Designing a minibinder against rubrerythrin

How does a small protein grip a surface where greasy side chains lie among charges of both signs? This site on rubrerythrin from Bacillota spans helices and a neighboring loop, and covering its hydrocarbon also means displacing water from its polar groups.

The target sequence: MLPLLGCHNIPQIIEFVYDTIVDEATAAEFYSRLLREAPNDLHKEFIHHAMEDELDHLEKFTKVYCYLTGNLPQYIITPISFPSYKEGILMALKDELAAGEFYRDVQLSTTDQFIRDTFYYAMVDELEHATMFSTIYNTL

The starting binder, 66 residues long: QNEELVSFERAELASLEEAQAYAAELRAEFEANLPNYDPNDKLKITFIRLPDGRVAVIASIVRKKQ

Folding the sequences together gives this model.
């Protein structure tokens, strides 16, 4: 039997928010390395935009974590390697699409409006980032 | 987001203490050059903790598009 969607288990929501914080920090760090390898101004613009959005999301989800737990999150990321700039862009594209789907699912799983609004905001940005990464991937 | 990148720096430091010192240098440099920036420019600095006590410092000066 599949579990019901829309679990309102606070410990599970805290886990989702924590995982999101780690993923956003990991993405921002990854994008900071891609940005240094960007071959032209269009690539720089899109990667910088995505990186800044991920950093803004990190701050927003940190506020959600504090809201739920009363504490700042403690975490260490594991940097993700890429074998080439082109492959790094493809990895970013795939990860943004997966993040958008996950954020949608978490947003739909809770009735807390602050949590819902935060995941909705991030979901829209992740889908926009997927469009940007797809665009620059196709120039490579 | 209505911001354009004015400058971008990334560094990886061996410790949080070194990362904090580097960030302080970046802030001091930004403040020392304030007359050369647009009044709406802002410096953003983020620390991201890495394995073995290392820290990534991501620093951007961004400008609102008007």

None of these binders has been made or assayed, so every structure and binding effect is a prediction. Each design mutates the best binder so far, called the parent sequence.

1. What happens on changing leucine 5 to glycine, isoleucine 48 to aspartate, proline 51 to leucine and valine 62 to histidine? On the target, the leucine touches His48, the isoleucine Ala25, Glu29 and Ile77, and the proline Ile76 and Pro79, while the valine grazes His48 and Glu52. The design is predicted to weaken binding greatly, and no reliable pose emerges. One plausible cause is placing an acid beside the target's Glu29.

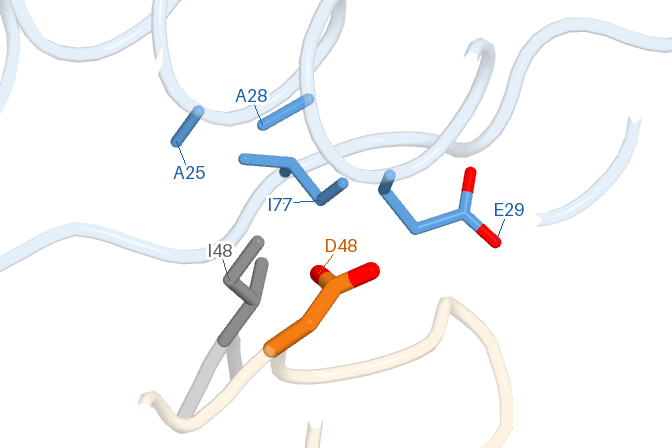
Isoleucine 48 (gray) to aspartate (orange), overlaid on the parent's pose, with target Ala25, Ala28, Glu29 and Ile77 in blue. In every panel, a dashed line is a polar contact in that particular model; only those that persist from model to model count as bonds in the text.

2. What about glutamine 1 to arginine, threonine 46 to phenylalanine, leucine 50 to tryptophan and lysine 65 to arginine? The threonine rests on target Leu55 and the leucine on Ile77 and Pro79; the other two make only glancing contact. This is computed to be strongly unfavorable. Binder Arg1 gains salt bridges to target Glu52 and Asp53, and both rings find contacts, but neighboring packing on target Ile76 and Pro79 is lost. The added bulk may disturb the fit.

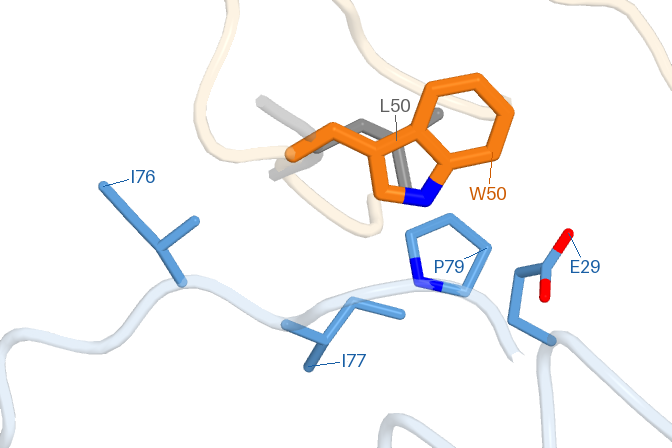
Leucine 50 to tryptophan, beside target Glu29, Ile76, Ile77 and Pro79.

3. How do phenylalanine 8 to methionine, arginine 49 to proline, leucine 50 to lysine and alanine 56 to glutamine fare? The phenylalanine covers target Ser32, Leu35, Arg36 and Met51, and the arginine touches Ile76 and pairs backbones with Ile77. The leucine lies on that same loop, and the alanine skims target Glu29. Predicted binding is much weaker, with no dependable placement. Disturbing both hydrophobic patches together may be responsible.

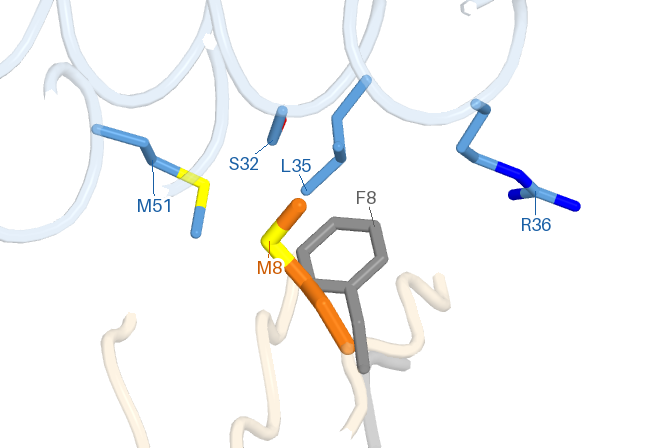
Phenylalanine 8 to methionine, overlaid on the parent's pose near target Ser32, Leu35, Arg36 and Met51.

4. What follows from glutamate 3 to tryptophan and phenylalanine 8 to histidine? The glutamate has no lasting partner, while the phenylalanine occupies the patch around target Leu35. The pair is predicted to weaken binding. The tryptophan finds no partner either, and the histidine keeps target Leu35 and Met51 but loses Ser32 and Arg36. It seems to give up packing without earning a hydrogen bond here.

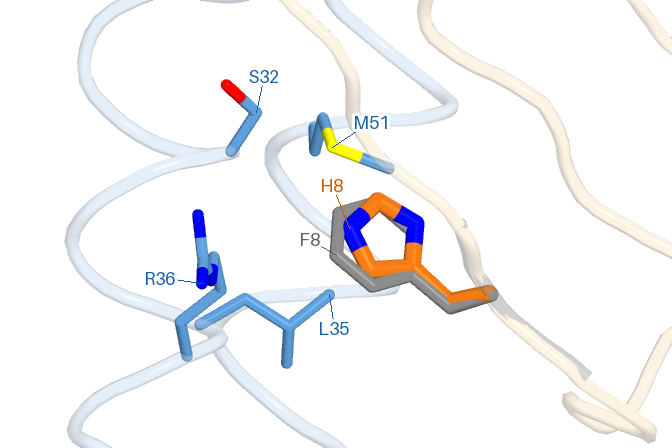
Phenylalanine 8 to histidine, with target Ser32, Leu35, Arg36 and Met51.

5. And phenylalanine 8 to leucine with isoleucine 58 to arginine? Both original side chains lean on target Ser32 and Met51. The result is computed to be highly unfavorable, and the pose is uncertain. Burying a charge in this shared patch is probably costly, though the lost ring could also matter.

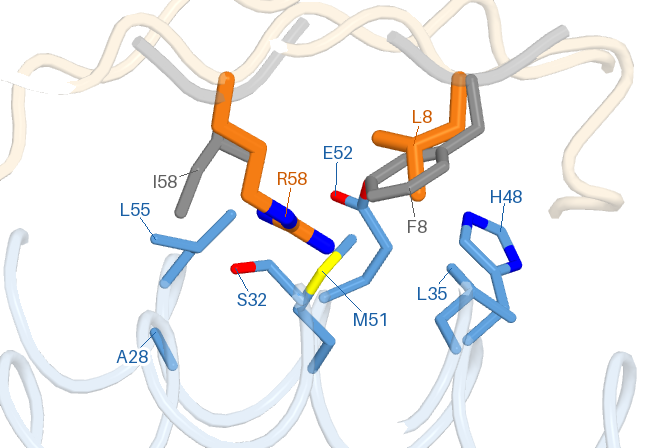
Isoleucine 58 to arginine and phenylalanine 8 to leucine, overlaid on the parent's pose near target Ser32, Leu35, Met51 and Leu55.

6. What do glutamine 1 to asparagine and arginine 10 to tyrosine do? The glutamine brushes target His49, Glu52 and Asp53. The arginine forms a salt bridge with target Glu29 and a hydrogen bond with Ser32, and lies against Arg33 and Arg36. The design is predicted to strengthen binding and becomes the parent sequence. The tyrosine hydrogen-bonds to target Glu29 and contacts Ser32, Arg33 and Arg36, plausibly retaining packing without repulsion between positive charges. The asparagine settles on target His49 and may contribute too.

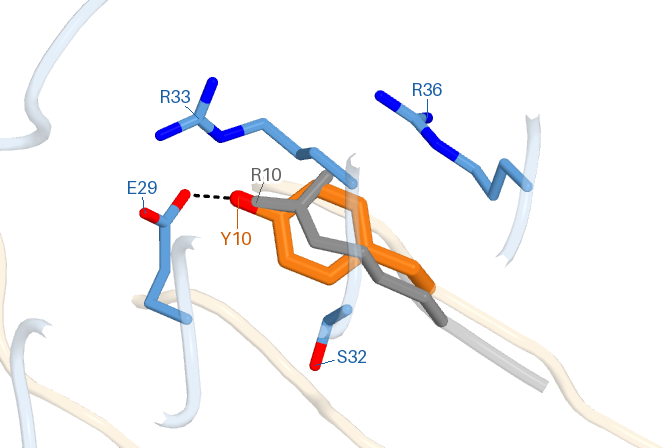
Arginine 10 to tyrosine, among target Glu29, Ser32, Arg33 and Arg36.

7. How does this parent respond to leucine 5 to arginine and arginine 49 to glutamine? The leucine meets target His48, and the arginine meets Ile76 and Ile77. These mutations are predicted to weaken binding sharply. The glutamine preserves the loop contacts, but binder Arg5 disengages and binder Lys44 loses its salt bridge to target Glu52. That pattern points toward position 5.

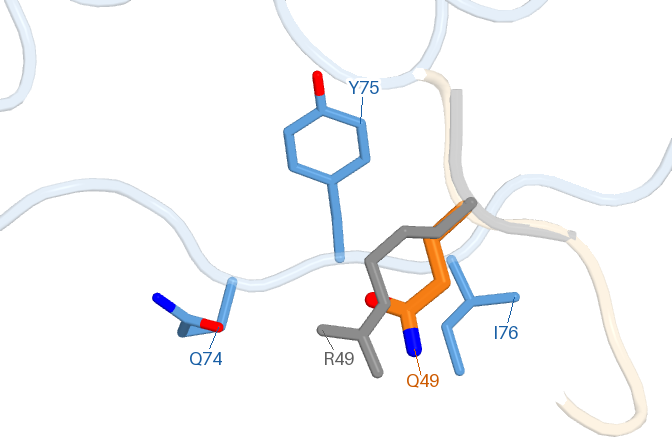
Arginine 49 to glutamine, alongside target Gln74, Tyr75 and Ile76.

8. What of arginine 49 to valine with leucine 50 to tryptophan? Together the old residues hold target Ile76, Ile77 and Pro79. The computed effect is very unfavorable, and no pose can be trusted. Tryptophan again may be too large for this position, although the valine's share is unknown.

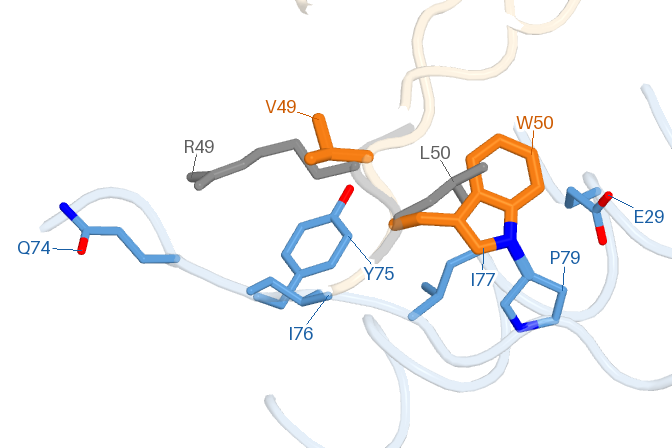
Leucine 50 to tryptophan and arginine 49 to valine, near target Glu29, Ile76, Ile77 and Pro79.

9. Where do tyrosine 10 to aspartate and leucine 50 to isoleucine lead? The tyrosine spans target Glu29, Ser32, Arg33 and Arg36, and the leucine touches Ile77 and Pro79. The change is computed to be unfavorable. The isoleucine keeps both partners, while the aspartate hydrogen-bonds to target Ser32 and pairs with Arg36. A salt bridge apparently cannot replace the ring's broad contact.

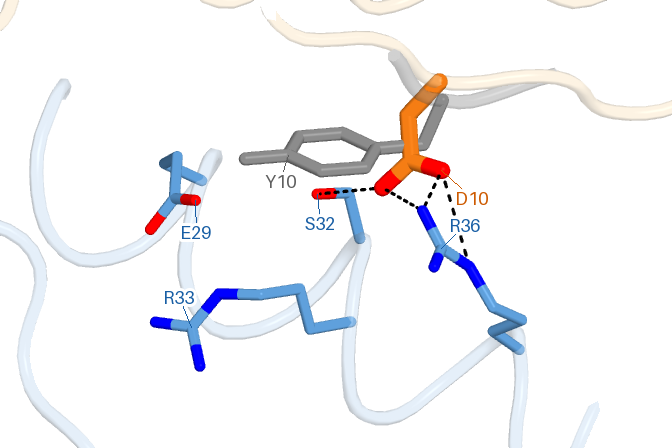
Tyrosine 10 to aspartate, with target Glu29, Ser32, Arg33 and Arg36.

10. What if the mutations are phenylalanine 8 to aspartate and tyrosine 10 to arginine? The phenylalanine now sits on target Ser32, Leu35 and Met51, with the tyrosine bonded to Glu29. This is predicted to weaken binding severely, leaving no convincing pose. It likely puts a charge against hydrocarbon while restoring repulsion from the target's arginines.

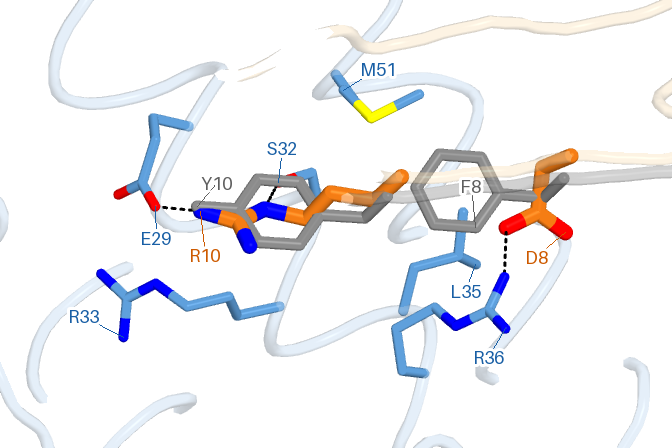
Tyrosine 10 to arginine and phenylalanine 8 to aspartate, near target Glu29, Arg33, Leu35, Arg36 and Met51.

11. What comes of phenylalanine 8 to histidine, tyrosine 37 to leucine, aspartate 41 to serine and proline 51 to aspartate? The phenylalanine touches target Ser32, Leu35 and Met51, the proline touches Ile76, and the other two have no stable contact. The set is computed to be favorable, and all four mutations enter the parent sequence. The histidine keeps the packing and, unlike in design 4, hydrogen-bonds to both the side chain and backbone of target Ser32. Binder Asp51 lies along the target loop, pairing backbones with Ile77 and hydrogen-bonding to Thr78. These gains may outweigh a lost bond between binder Ser60 and target Glu52, but no single mutation can be credited.

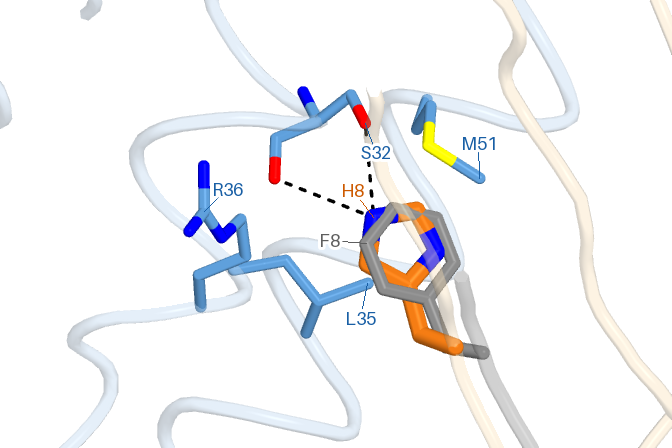
Phenylalanine 8 to histidine, beside target Ser32, Leu35, Arg36 and Met51.

12. Do lysine 42 to arginine and serine 60 to leucine matter? The lysine has no regular partner, and the serine only just reaches target Met51 and Glu52. They are predicted to weaken binding substantially. The arginine stays unengaged and the leucine contacts target Met51, but binder His8 loses its bonds to target Ser32, and binder Leu5 leaves target Leu35. The larger residue at position 60 may shift the binder's sheet.

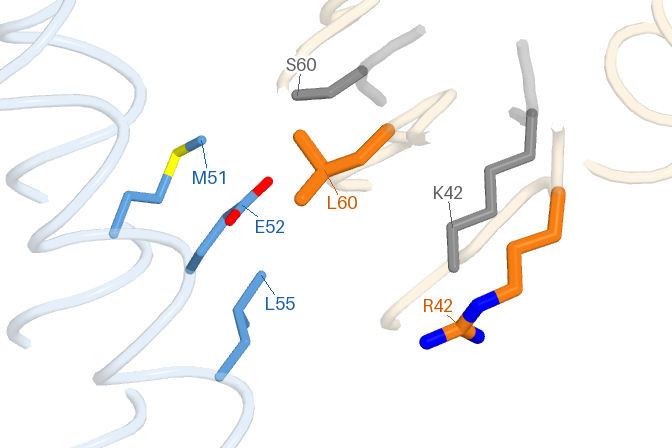
Serine 60 to leucine and lysine 42 to arginine, with target Met51, Glu52 and Leu55.

13. How about histidine 8 to leucine and aspartate 51 to serine? The histidine bonds to target Ser32, and the aspartate runs along Ile76, Ile77 and Thr78. The pair is computed to be strongly unfavorable. Leucine retains the packing, but its side chain cannot hydrogen-bond; serine retains the hydrogen bonds but packs only against target Thr78. Either loss could contribute.

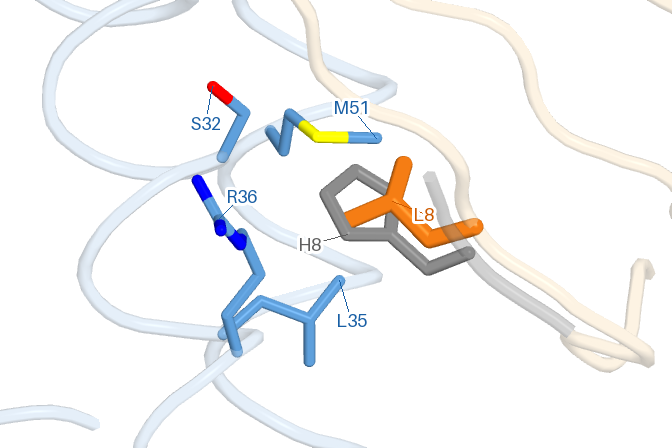
Histidine 8 to leucine, with target Ser32, Leu35, Arg36 and Met51.

14. What if histidine 8 to leucine comes with alanine 14 to proline, arginine 49 to proline and aspartate 51 to alanine? The histidine and aspartate start as just described, the arginine pairs backbones with target Ile77, and binder Ala14 has no persistent contact. This is predicted to weaken binding, though less than design 13. Hydrogen bonds to target Ser32 and Thr78 disappear. Binder Pro49 keeps the backbone bond and adds packing on target Tyr75 and Ile76, while binder Lys65 pairs with target Glu45, perhaps in partial compensation.

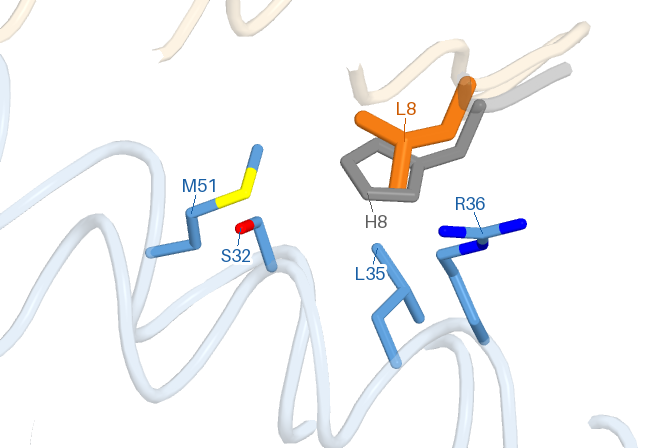
Histidine 8 to leucine in this design, near target Ser32, Leu35, Arg36 and Met51.

15. What results from leucine 50 to methionine with serine 60 to leucine? The original leucine rests on target Ile77 and Pro79, and the serine skims Met51 and Glu52. Binding is predicted to be far weaker. The methionine trades target Ile77 for Glu29, and the new leucine meets Met51. The losses of design 12 recur, which suggests position 60 as a common cause.

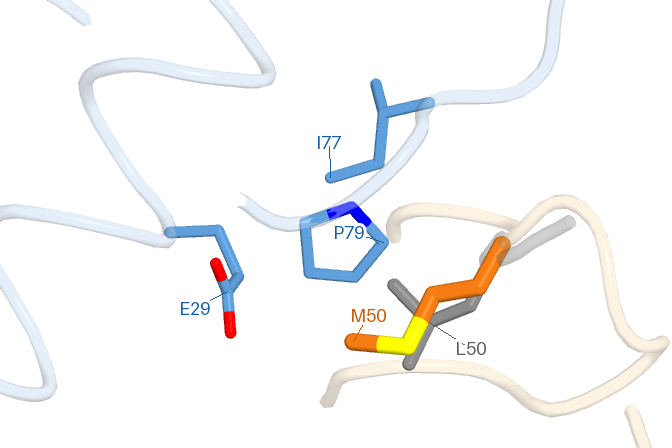
Leucine 50 to methionine, beside target Glu29, Ile77 and Pro79.

16. And arginine 49 to histidine with serine 60 to leucine? The arginine holds target Ile77 through its backbone, and the serine lies near Met51 and Glu52. This is computed to be highly unfavorable. The backbone pairing survives and the leucine presses on target Met51 and Glu52, yet binder His8 loses its bond to the backbone of target Ser32. Binder Leu5 and Ile58 also lose packing, again suggesting crowding.

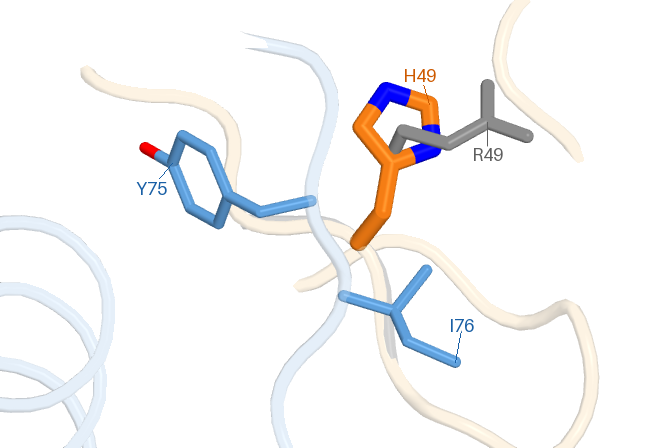
Arginine 49 to histidine, alongside target Tyr75 and Ile76.

The best predicted binder overall is design 11, which also carries both mutations of design 6: NNEELVSHEYAELASLEEAQAYAAELRAEFEANLPNLDPNSKLKITFIRLDDGRVAVIASIVRKKQ

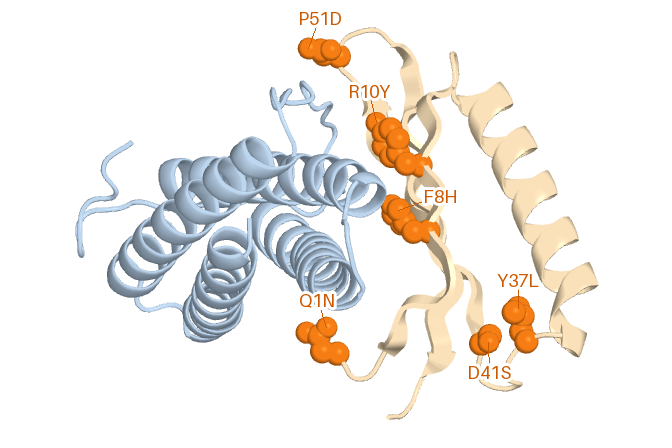
The final complex, with the target pale blue, the binder pale orange and side chains that differ from the start as orange spheres.

What, then, does this target want? The predictions favor moderately sized hydrophobic side chains: binder Leu5 on target Leu35 and His48, binder Ile58 on target Ser32 and Met51, and binder Ile48 and Leu50 around target Ile77. Beside these, they favor rings that both pack and hydrogen-bond, with binder His8 at target Ser32 and binder Tyr10 at target Glu29, although histidine appears in an improvement only with certain companion mutations. Binder positions 49 and 51 pair backbones with target Ile77, aspartate at 51 also bonds to target Thr78, and binder Lys44 supplies a salt bridge to target Glu52.

The predictions disfavor designs with a charged side chain at binder position 5, 8, 10, 48, 50 or 58, tryptophan at 50, or leucine at 8 or 60. Because every design changes several residues at once, each of these preferences remains an inference.